A binder at this site has to satisfy two kinds of chemistry at once. The target, a GNAT-family acetyltransferase from Streptomyces, presents a β-strand whose backbone offers hydrogen bonds, beside a helical surface that mixes nonpolar side chains with positive charge.

Target sequence: MRADADLPRLVWELRTREAVVGYLEALDGDSVWVCHIGVDPQYRGRGYATRLLQAVLAFRADAPIGLAAAPFPSWREPGLTHDGLRAWYVRHGFHPEPRREDPYRMIRLPASC

Starting nanobody: QVQLVESGGGLVQAEGSLRLSCLVSGDVPGFNTMGWYRQAPGKQREFVARILDPLLLVYADSVRGRFTISKDNSKKTLYLQMGSLQPEDTAVYYCRLDASRVYWGQGTQVTVSS

Here is the predicted structure of the unmutated complex.
């Protein structure tokens, strides 16, 4: 876990003309930690969570990106089961990297030549 | 040749508003994204906002809800509407264009007095 007091916090917003319908929140340091991904339940099933994840992956293609593969408590999370959520992250290049204090930790390493 | 020219900076009182503009000159083929960075005296340049496409925006949390990034493709201009300005927002603001390469503007000074 990074100390979040010293790292820039960035928020990706996915919006329609009049409303924010999804967001991703991350701490941006030497590596990136995704704190939250959420999509408004009314807008689920349209690939919006995937667009948010792909955006942060592209933003820091040069750096490790970590997260915990567990359902976020927000109503804006993807709505997948724990196993489905892990599978979804694996499809996007994440792999398990469990720690004693963070058993659901996953990481996407930057591409190597 | 691509050039970015910022304008709209100035001196404003706390809680005031400003709108920054960044005019893109030259041809920028293909996919690109644009954003704003800022640098306060004695500090490193920091991210402010970026627009990836009309539906996908990124903000530093410190400006979220106060600043709005937008783009007018017909005018080739990127905007940053800044509201509820505070002295901590004082900085030189830079426009950035990410295309086949990265382009930066020369910056525009924003000074917020208390």
């Amino acid at each position: 876990m990074r100390a979040d007091a010293d790292l820039p916090r960035l928020v990706w917003e996915l919006r329609t003309r009049e409303a924010v319908v999804g967001y991703l929140e991350a701490l941006d340091g030497d590596s990136v930690w995704v704190c939250h991904i959420g999509v408004d339940p009314q807008y689920r099933g349209r690939g919006y969570a995937t667009r948010l994840l792909q955006a942060v992956l592209a933003f820091r293609a040069d750096a490790p990106i970590g997260l915990a593969a567990a359902p976020f408590p927000s109503w804006r999370e993807p709505g997948l089961t724990h196993d489905g959520l892990r599978a979804w992250y694996v499809r996007h290049g994440f792999h398990p990297e469990p720690r004693r204090e963070d058993p659901y930790r996953m990481i996407r390493l930057p591409a190597s030549c | 040749q691509v050039q970015l020219v910022e304008s709209g900076g100035g001196l404003v009182q706390a809680e005031g508003s400003l709108r920054l503009s960044c005019l893109v000159s030259g041809d920028v083929p293909g996919f690109n994204t644009m954003g704003w960075y800022r640098q306060a005296p004695g500090k490193q340049r920091e991210f402010v906002a970026r627009i990836l496409d009309p539906l996908l925006l990124v903000y530093a949390d410190s400006v979220r809800g106060r600043f709005t990034i937008s783009k007018d493709n017909s005018k080739k201009t990127l905007y940053l509407q800044m509201g509820s300005l505070q002295p901590e927002d004082t900085a030189v603001y830079y426009c950035r264009l990410d295309a086949s390469r990265v382009y930066w503007g020369q910056g525009t000074q924003v000074t917020v007095s208390s």

Residues are numbered sequentially along each chain, not by an antibody scheme. All structures and binding changes described here came from computation, and none was measured experimentally.

In the starting model, the binder's CDR2 ran along the target strand. Binder Leu55, Leu57, Tyr59 and framework Asp61 made backbone hydrogen bonds to target Arg15, Glu13, Val11 and Arg9, respectively. Binder Phe47, Arg50, Leu56 and Val58 rested against target Leu10, Phe59, Leu14 and Trp12, in that order. Salt bridges joined binder Asp53 to target Arg51 and binder Arg64 to target Glu13.

## Trial 1: L56N and L57R

With L56N and L57R, predicted affinity fell sharply. Binder Leu56 had covered target Leu14, and Leu57 had lain along target Arg15, but the variant could not be placed reliably. A polar amide at a nonpolar contact, or a positive charge beside an arginine, could each have been responsible. The starting nanobody remained the best design so far.

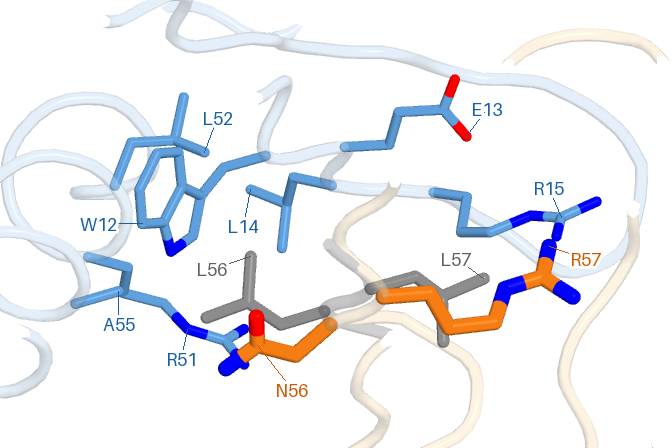
L56N and L57R laid onto the earlier pose near target Leu14 and Arg15, with old side chains gray, new ones orange and target residues blue. These views use one predicted model apiece and draw its polar contacts as dashes; the text goes by what most predictions agree on, which may be fewer bonds.

## Trial 2: L52W and L57G

L52W with L57G left predicted binding about the same, and neither was kept. Binder Trp52 pressed against target Ala55, which leucine had only grazed. Gly57 held the backbone bond to target Glu13 but gave up the side-chain contact with Arg15. Binder Leu56 and Val58 gained nonpolar contacts while Arg64 lost its salt bridge, so gains and losses may have cancelled.

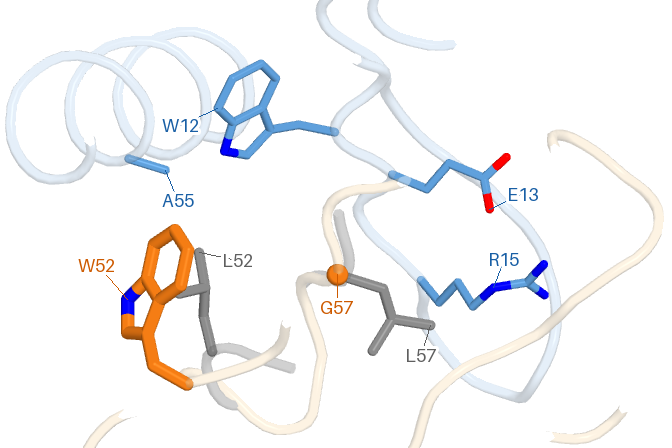
L52W and L57G with target Trp12, Glu13, Arg15 and Ala55.

## Trial 3: L55F

L55F was computed to be favorable and became the best design so far. Binder Phe55 retained the backbone hydrogen bond to target Arg15 but lacked the leucine's side-chain contact with it. No new contact accounted for the gain.

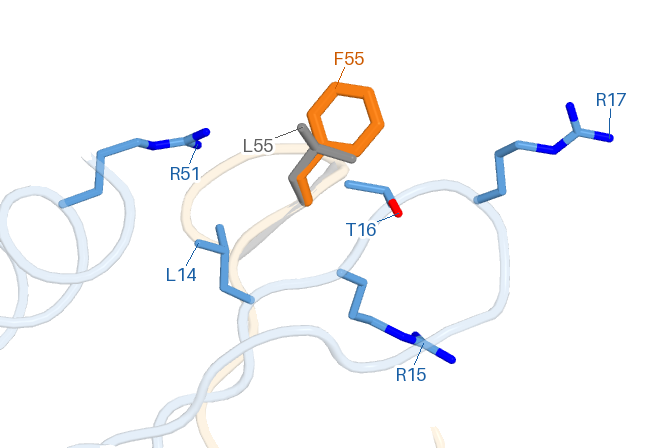
L55F with target Leu14, Arg15, Thr16, Arg17 and Arg51.

## Trial 4: D53Y

The predicted effect of D53Y was strongly negative, and the swap was dropped. Binder Asp53 had paired with target Arg51, whereas the tyrosine variant had no dependable binding geometry. The swap removed a charge and added a large ring together, so crowding was as plausible a cause as the missing salt bridge.

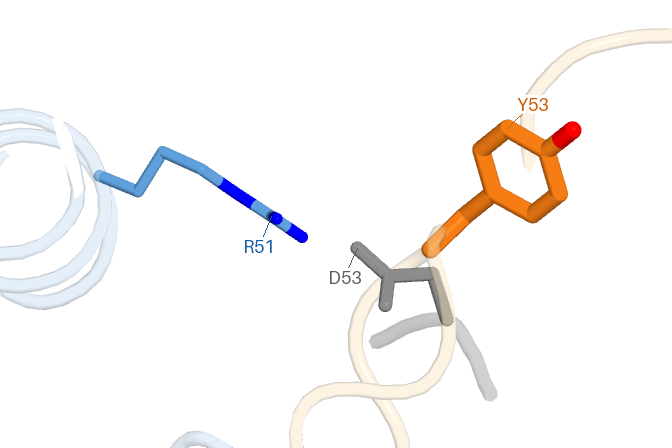
D53Y laid onto the earlier pose beside target Arg51.

## Trial 5: D53W

D53W underperformed badly in silico and was also discarded. Again an aromatic ring replaced the binder carboxylate facing target Arg51, and again the complex could not be modelled with confidence. Aromatic rings can stack against arginine, but this position appeared to suit a compact side chain better.

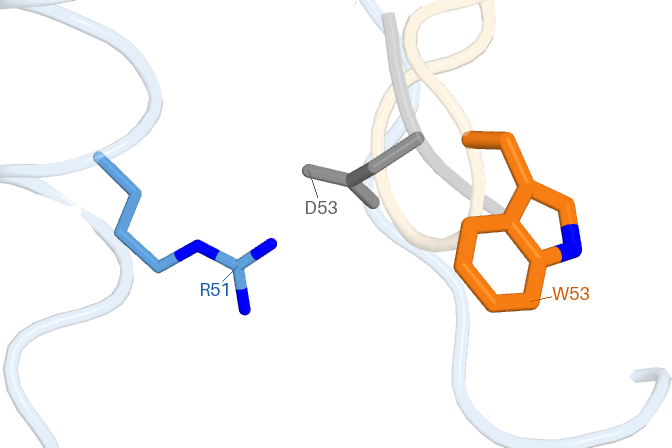
D53W laid onto the earlier pose beside target Arg51.

## Trial 6: F55D and Y59F

Predicted affinity rose with F55D and Y59F, and the pair became the best design so far. Binder Asp55 kept the backbone bond to target Arg15 and added a salt bridge to Arg51, giving that arginine a second acidic partner. Binder Phe59 preserved the tyrosine's backbone bond to target Val11 and its contact with Glu13. The new bridge was an attractive explanation, although neither swap was tested alone.

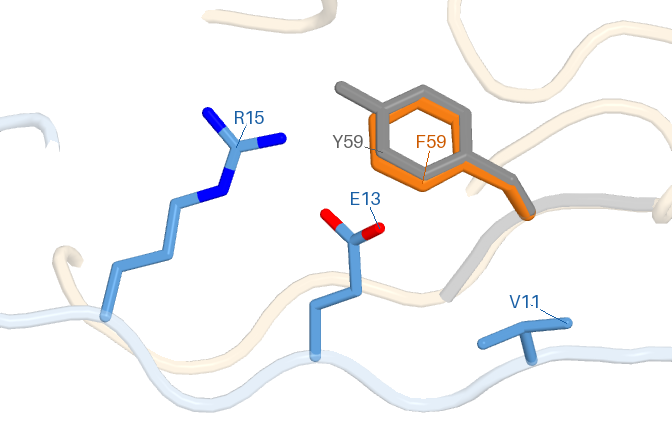
Y59F with target Val11, Glu13 and Arg15.

## Trial 7: V58W

V58W was predicted to impair binding severely and was not kept. Binder Val58 had sat against target Trp12, between residues hydrogen-bonded to the target strand. With tryptophan there, no trustworthy arrangement emerged. The indole was probably too large for a space so close to the paired backbones.

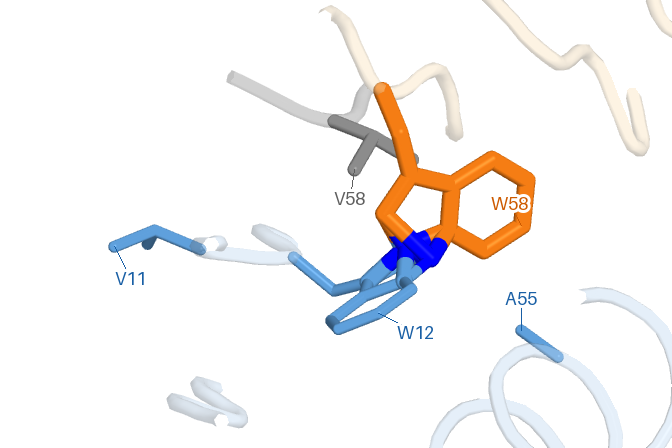
V58W with target Val11, Trp12 and Ala55.

## Trial 8: R50V and V58N

Together, R50V and V58N were computed to be highly unfavorable, and both were dropped. Binder Arg50 had by then only brushed target Phe59, while Val58 lay against Trp12. The variant's placement was too uncertain to read contacts from. Asparagine is more polar than valine and less suited to a β-strand, which may have mattered, but the swaps were not separated.

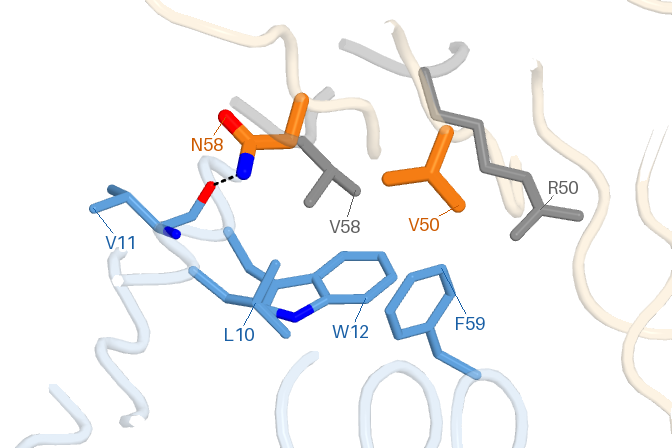
R50V and V58N with target Leu10, Val11, Trp12 and Phe59.

## Trial 9: D55F and L56V

Predicted affinity fell steeply with D55F and L56V, so neither was retained. Binder Phe55 kept the backbone bond to target Arg15 but lost the salt bridge to Arg51. Val56 only skimmed target Trp12, Glu13, Leu14 and Ala55, where leucine had rested firmly on Leu14. Phe55 had been acceptable earlier, which cast suspicion on the shorter valine, though both losses could have contributed.

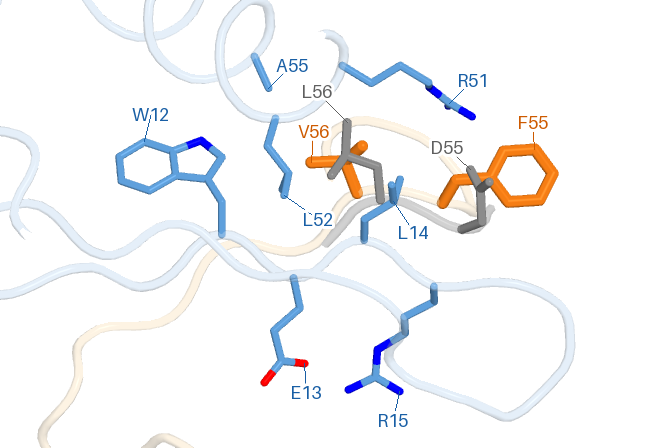
D55F and L56V with target Trp12, Leu14, Arg15, Arg51 and Ala55.

## Trial 10: D53S and D55E

The combination of D53S and D55E underperformed in silico and was set aside. Binder Ser53 made only faint contact with target Arg51, replacing a salt bridge. Glu55 kept both its own bridge to Arg51 and the backbone bond to Arg15, but the binder shifted on the target. The longer acid may have needed a different geometry, especially without Asp53 alongside it.

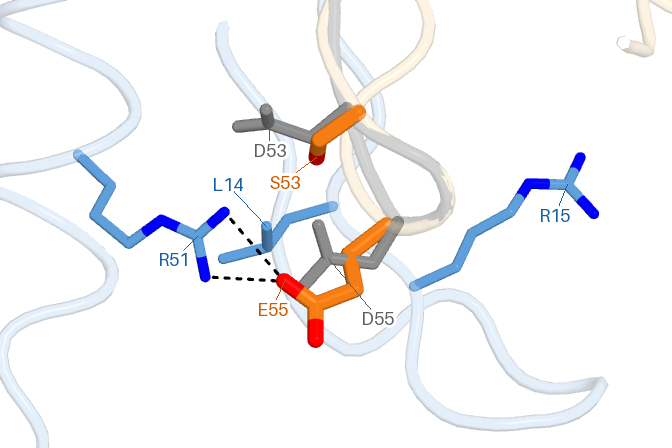
D53S and D55E with target Leu14, Arg15 and Arg51.

## Trial 11: F59W

F59W made no appreciable difference to predicted binding and was not adopted. Binder Trp59 maintained the backbone hydrogen bond to target Val11 but lost the phenylalanine's contact with Glu13. This suggested that the position contributed mainly through its backbone.

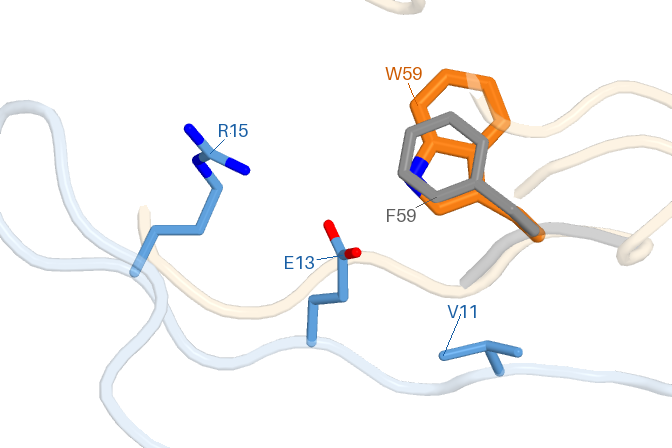
F59W with target Val11, Glu13 and Arg15.

## Trial 12: L56H and F59H

L56H with F59H had a large negative predicted effect, and the pair was discarded. Binder Leu56 had contacted target Leu14, and binder Phe59 had engaged Val11 and Glu13. The double histidine variant found no reliable fit. A polar ring seemed a poor partner for Leu14, and every variant replacing Leu56 had fared badly, though always with a second swap present.

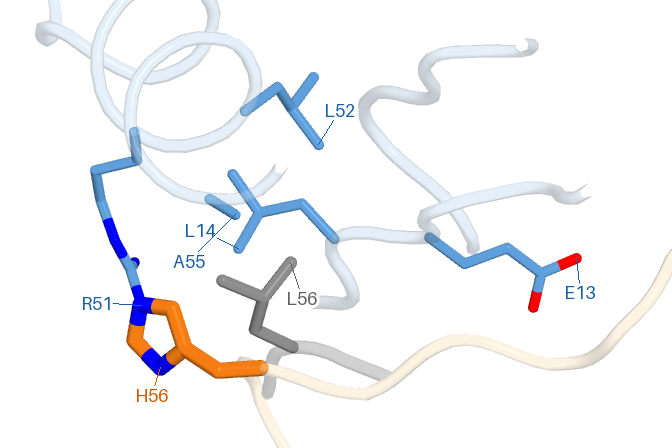
L56H laid onto the earlier pose near target Leu14, Leu52 and Ala55.

## Trial 13: D55R and L57K

D55R and L57K were predicted to impair binding greatly, and neither was carried forward. Binder Asp55 had paired with target Arg51, and Leu57 had rested along Arg15. The swaps put positive charges near both arginines, and the binder's position became uncertain. Electrostatic repulsion was a reasonable inference, consistent with the earlier Arg57 variant.

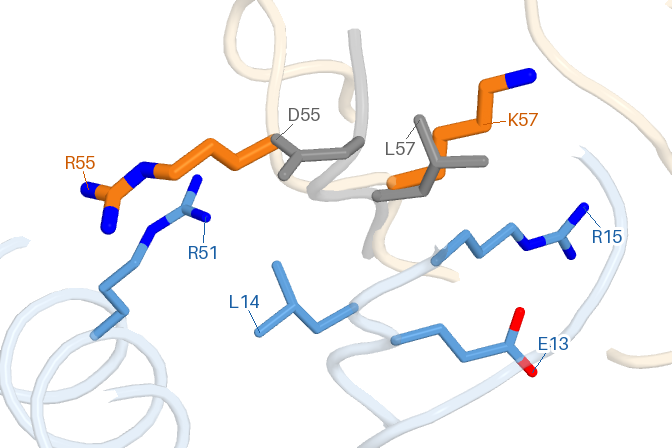
D55R and L57K laid onto the earlier pose near target Arg15 and Arg51.

## Trial 14: V58I

The predicted effect of V58I was neutral, so valine stayed. Binder Ile58 kept the contact with target Trp12 and also reached target Phe59, without a clear benefit. Unlike tryptophan or asparagine, isoleucine preserves valine's β-branched, nonpolar character, which probably explained why it was tolerated.

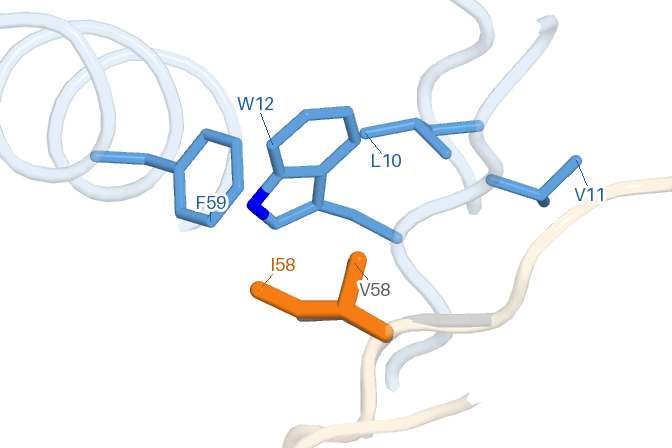
V58I with target Leu10, Val11, Trp12 and Phe59.

## Trial 15: D53S

D53S alone left predicted affinity essentially unchanged and was not kept. Binder Ser53 traded the salt bridge to target Arg51 for a glancing contact, so that bridge appeared dispensable with Asp55 present. The decline in trial 10 therefore pointed to Glu55 or to the combination. Bulk also became a likelier explanation for the aromatic results at position 53, although those variants lacked Asp55.

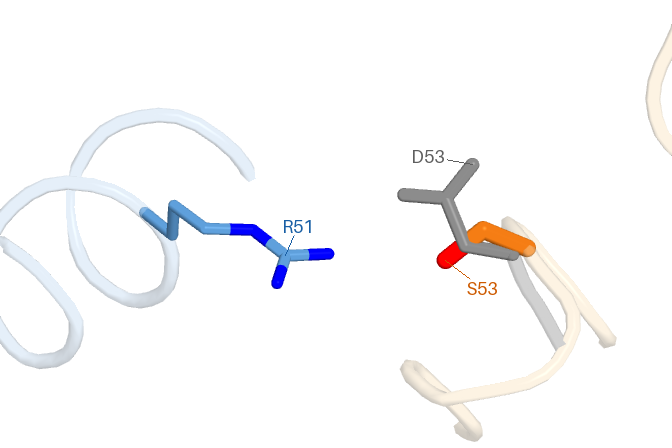
D53S beside target Arg51.

## Trial 16: L57Y and F59V

L57Y with F59V performed about as well in silico as the best design so far, which stayed in place. Binder Tyr57 kept its backbone bond, lay against target Glu13 and Arg15, and added hydrogen bonds to both. Val59 held the backbone bond to target Val11 but no longer reached Glu13. Elsewhere, binder Val58 met target Val11 and binder Arg64 paired with target Glu25. The richer set of contacts brought no net predicted gain.

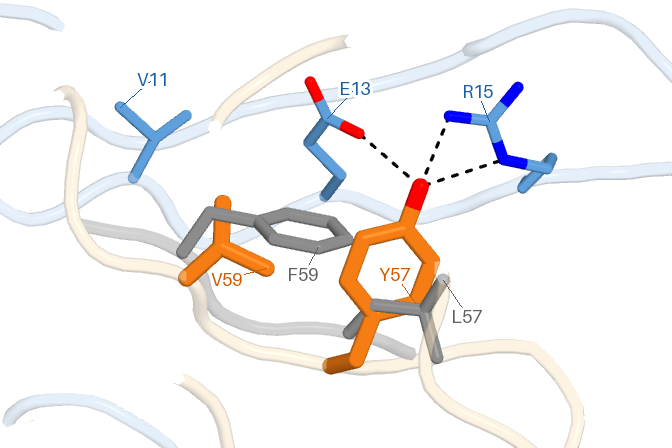
L57Y and F59V with target Val11, Glu13 and Arg15.

## Trial 17: R50F and F59V

R50F with F59V was predicted to improve binding, and both swaps were kept. Binder Phe50 made no persistent target contact, where arginine had grazed target Phe59. Binder Val59 preserved the backbone bond to target Val11 and lost the contact with Glu13, which Leu57 now touched. These contacts did not clearly explain the gain. Removing a charge near a nonpolar patch or favoring strand geometry might have helped, but neither swap was isolated.

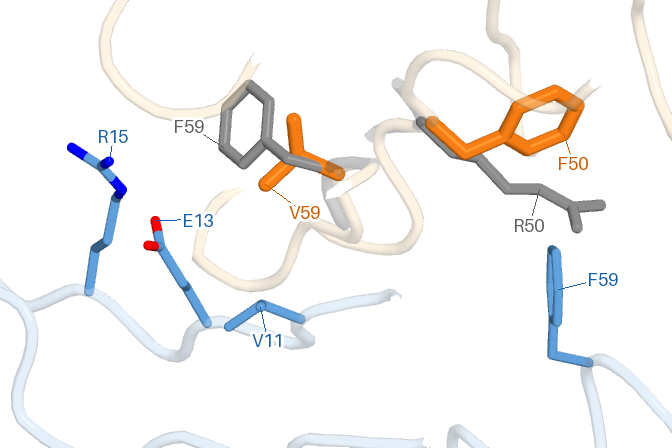
R50F and F59V with target Val11, Glu13, Arg15 and Phe59.

## What the predictions favor

The best design overall came from trial 17 and differed from the start by R50F, L55D and Y59V. It far outperformed the starting nanobody in silico, with a confidently modelled interface.

Final nanobody: QVQLVESGGGLVQAEGSLRLSCLVSGDVPGFNTMGWYRQAPGKQREFVAFILDPDLLVVADSVRGRFTISKDNSKKTLYLQMGSLQPEDTAVYYCRLDASRVYWGQGTQVTVSS

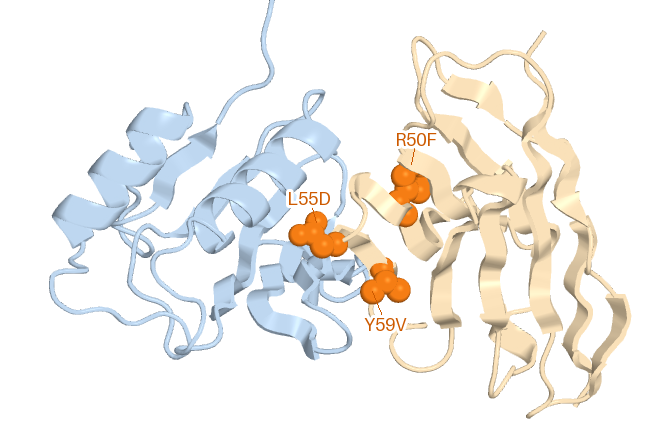
The final complex, with the target pale blue, the binder pale orange and side chains that differ from the start as orange spheres.

The predictions favor a binder that pairs with the target strand, using backbone hydrogen bonds from positions 55, 57, 59 and 61 to target Arg15, Glu13, Val11 and Arg9. Side chains at 57 and 59 had some latitude: leucine, glycine or tyrosine at 57, and aromatics or valine at 59, all appeared in designs that held their ground.

The nonpolar contacts looked more selective. The models favor leucine at binder position 56 against target Leu14, and valine or isoleucine at 58 against Trp12. In the final model, binder Phe47 covered target Leu10 and Phe59, while Arg64 bridged to target Glu13. Near target Arg51, the predictions favor aspartate at 55 and a small residue, aspartate or serine, at 53.

They argue against large rings at 53 and 58. With less certainty, because the swaps came in pairs, they also disfavor polar residues at 56 or 58, a shorter side chain at 56, and positive charges at 55 or 57, next to the target's arginines.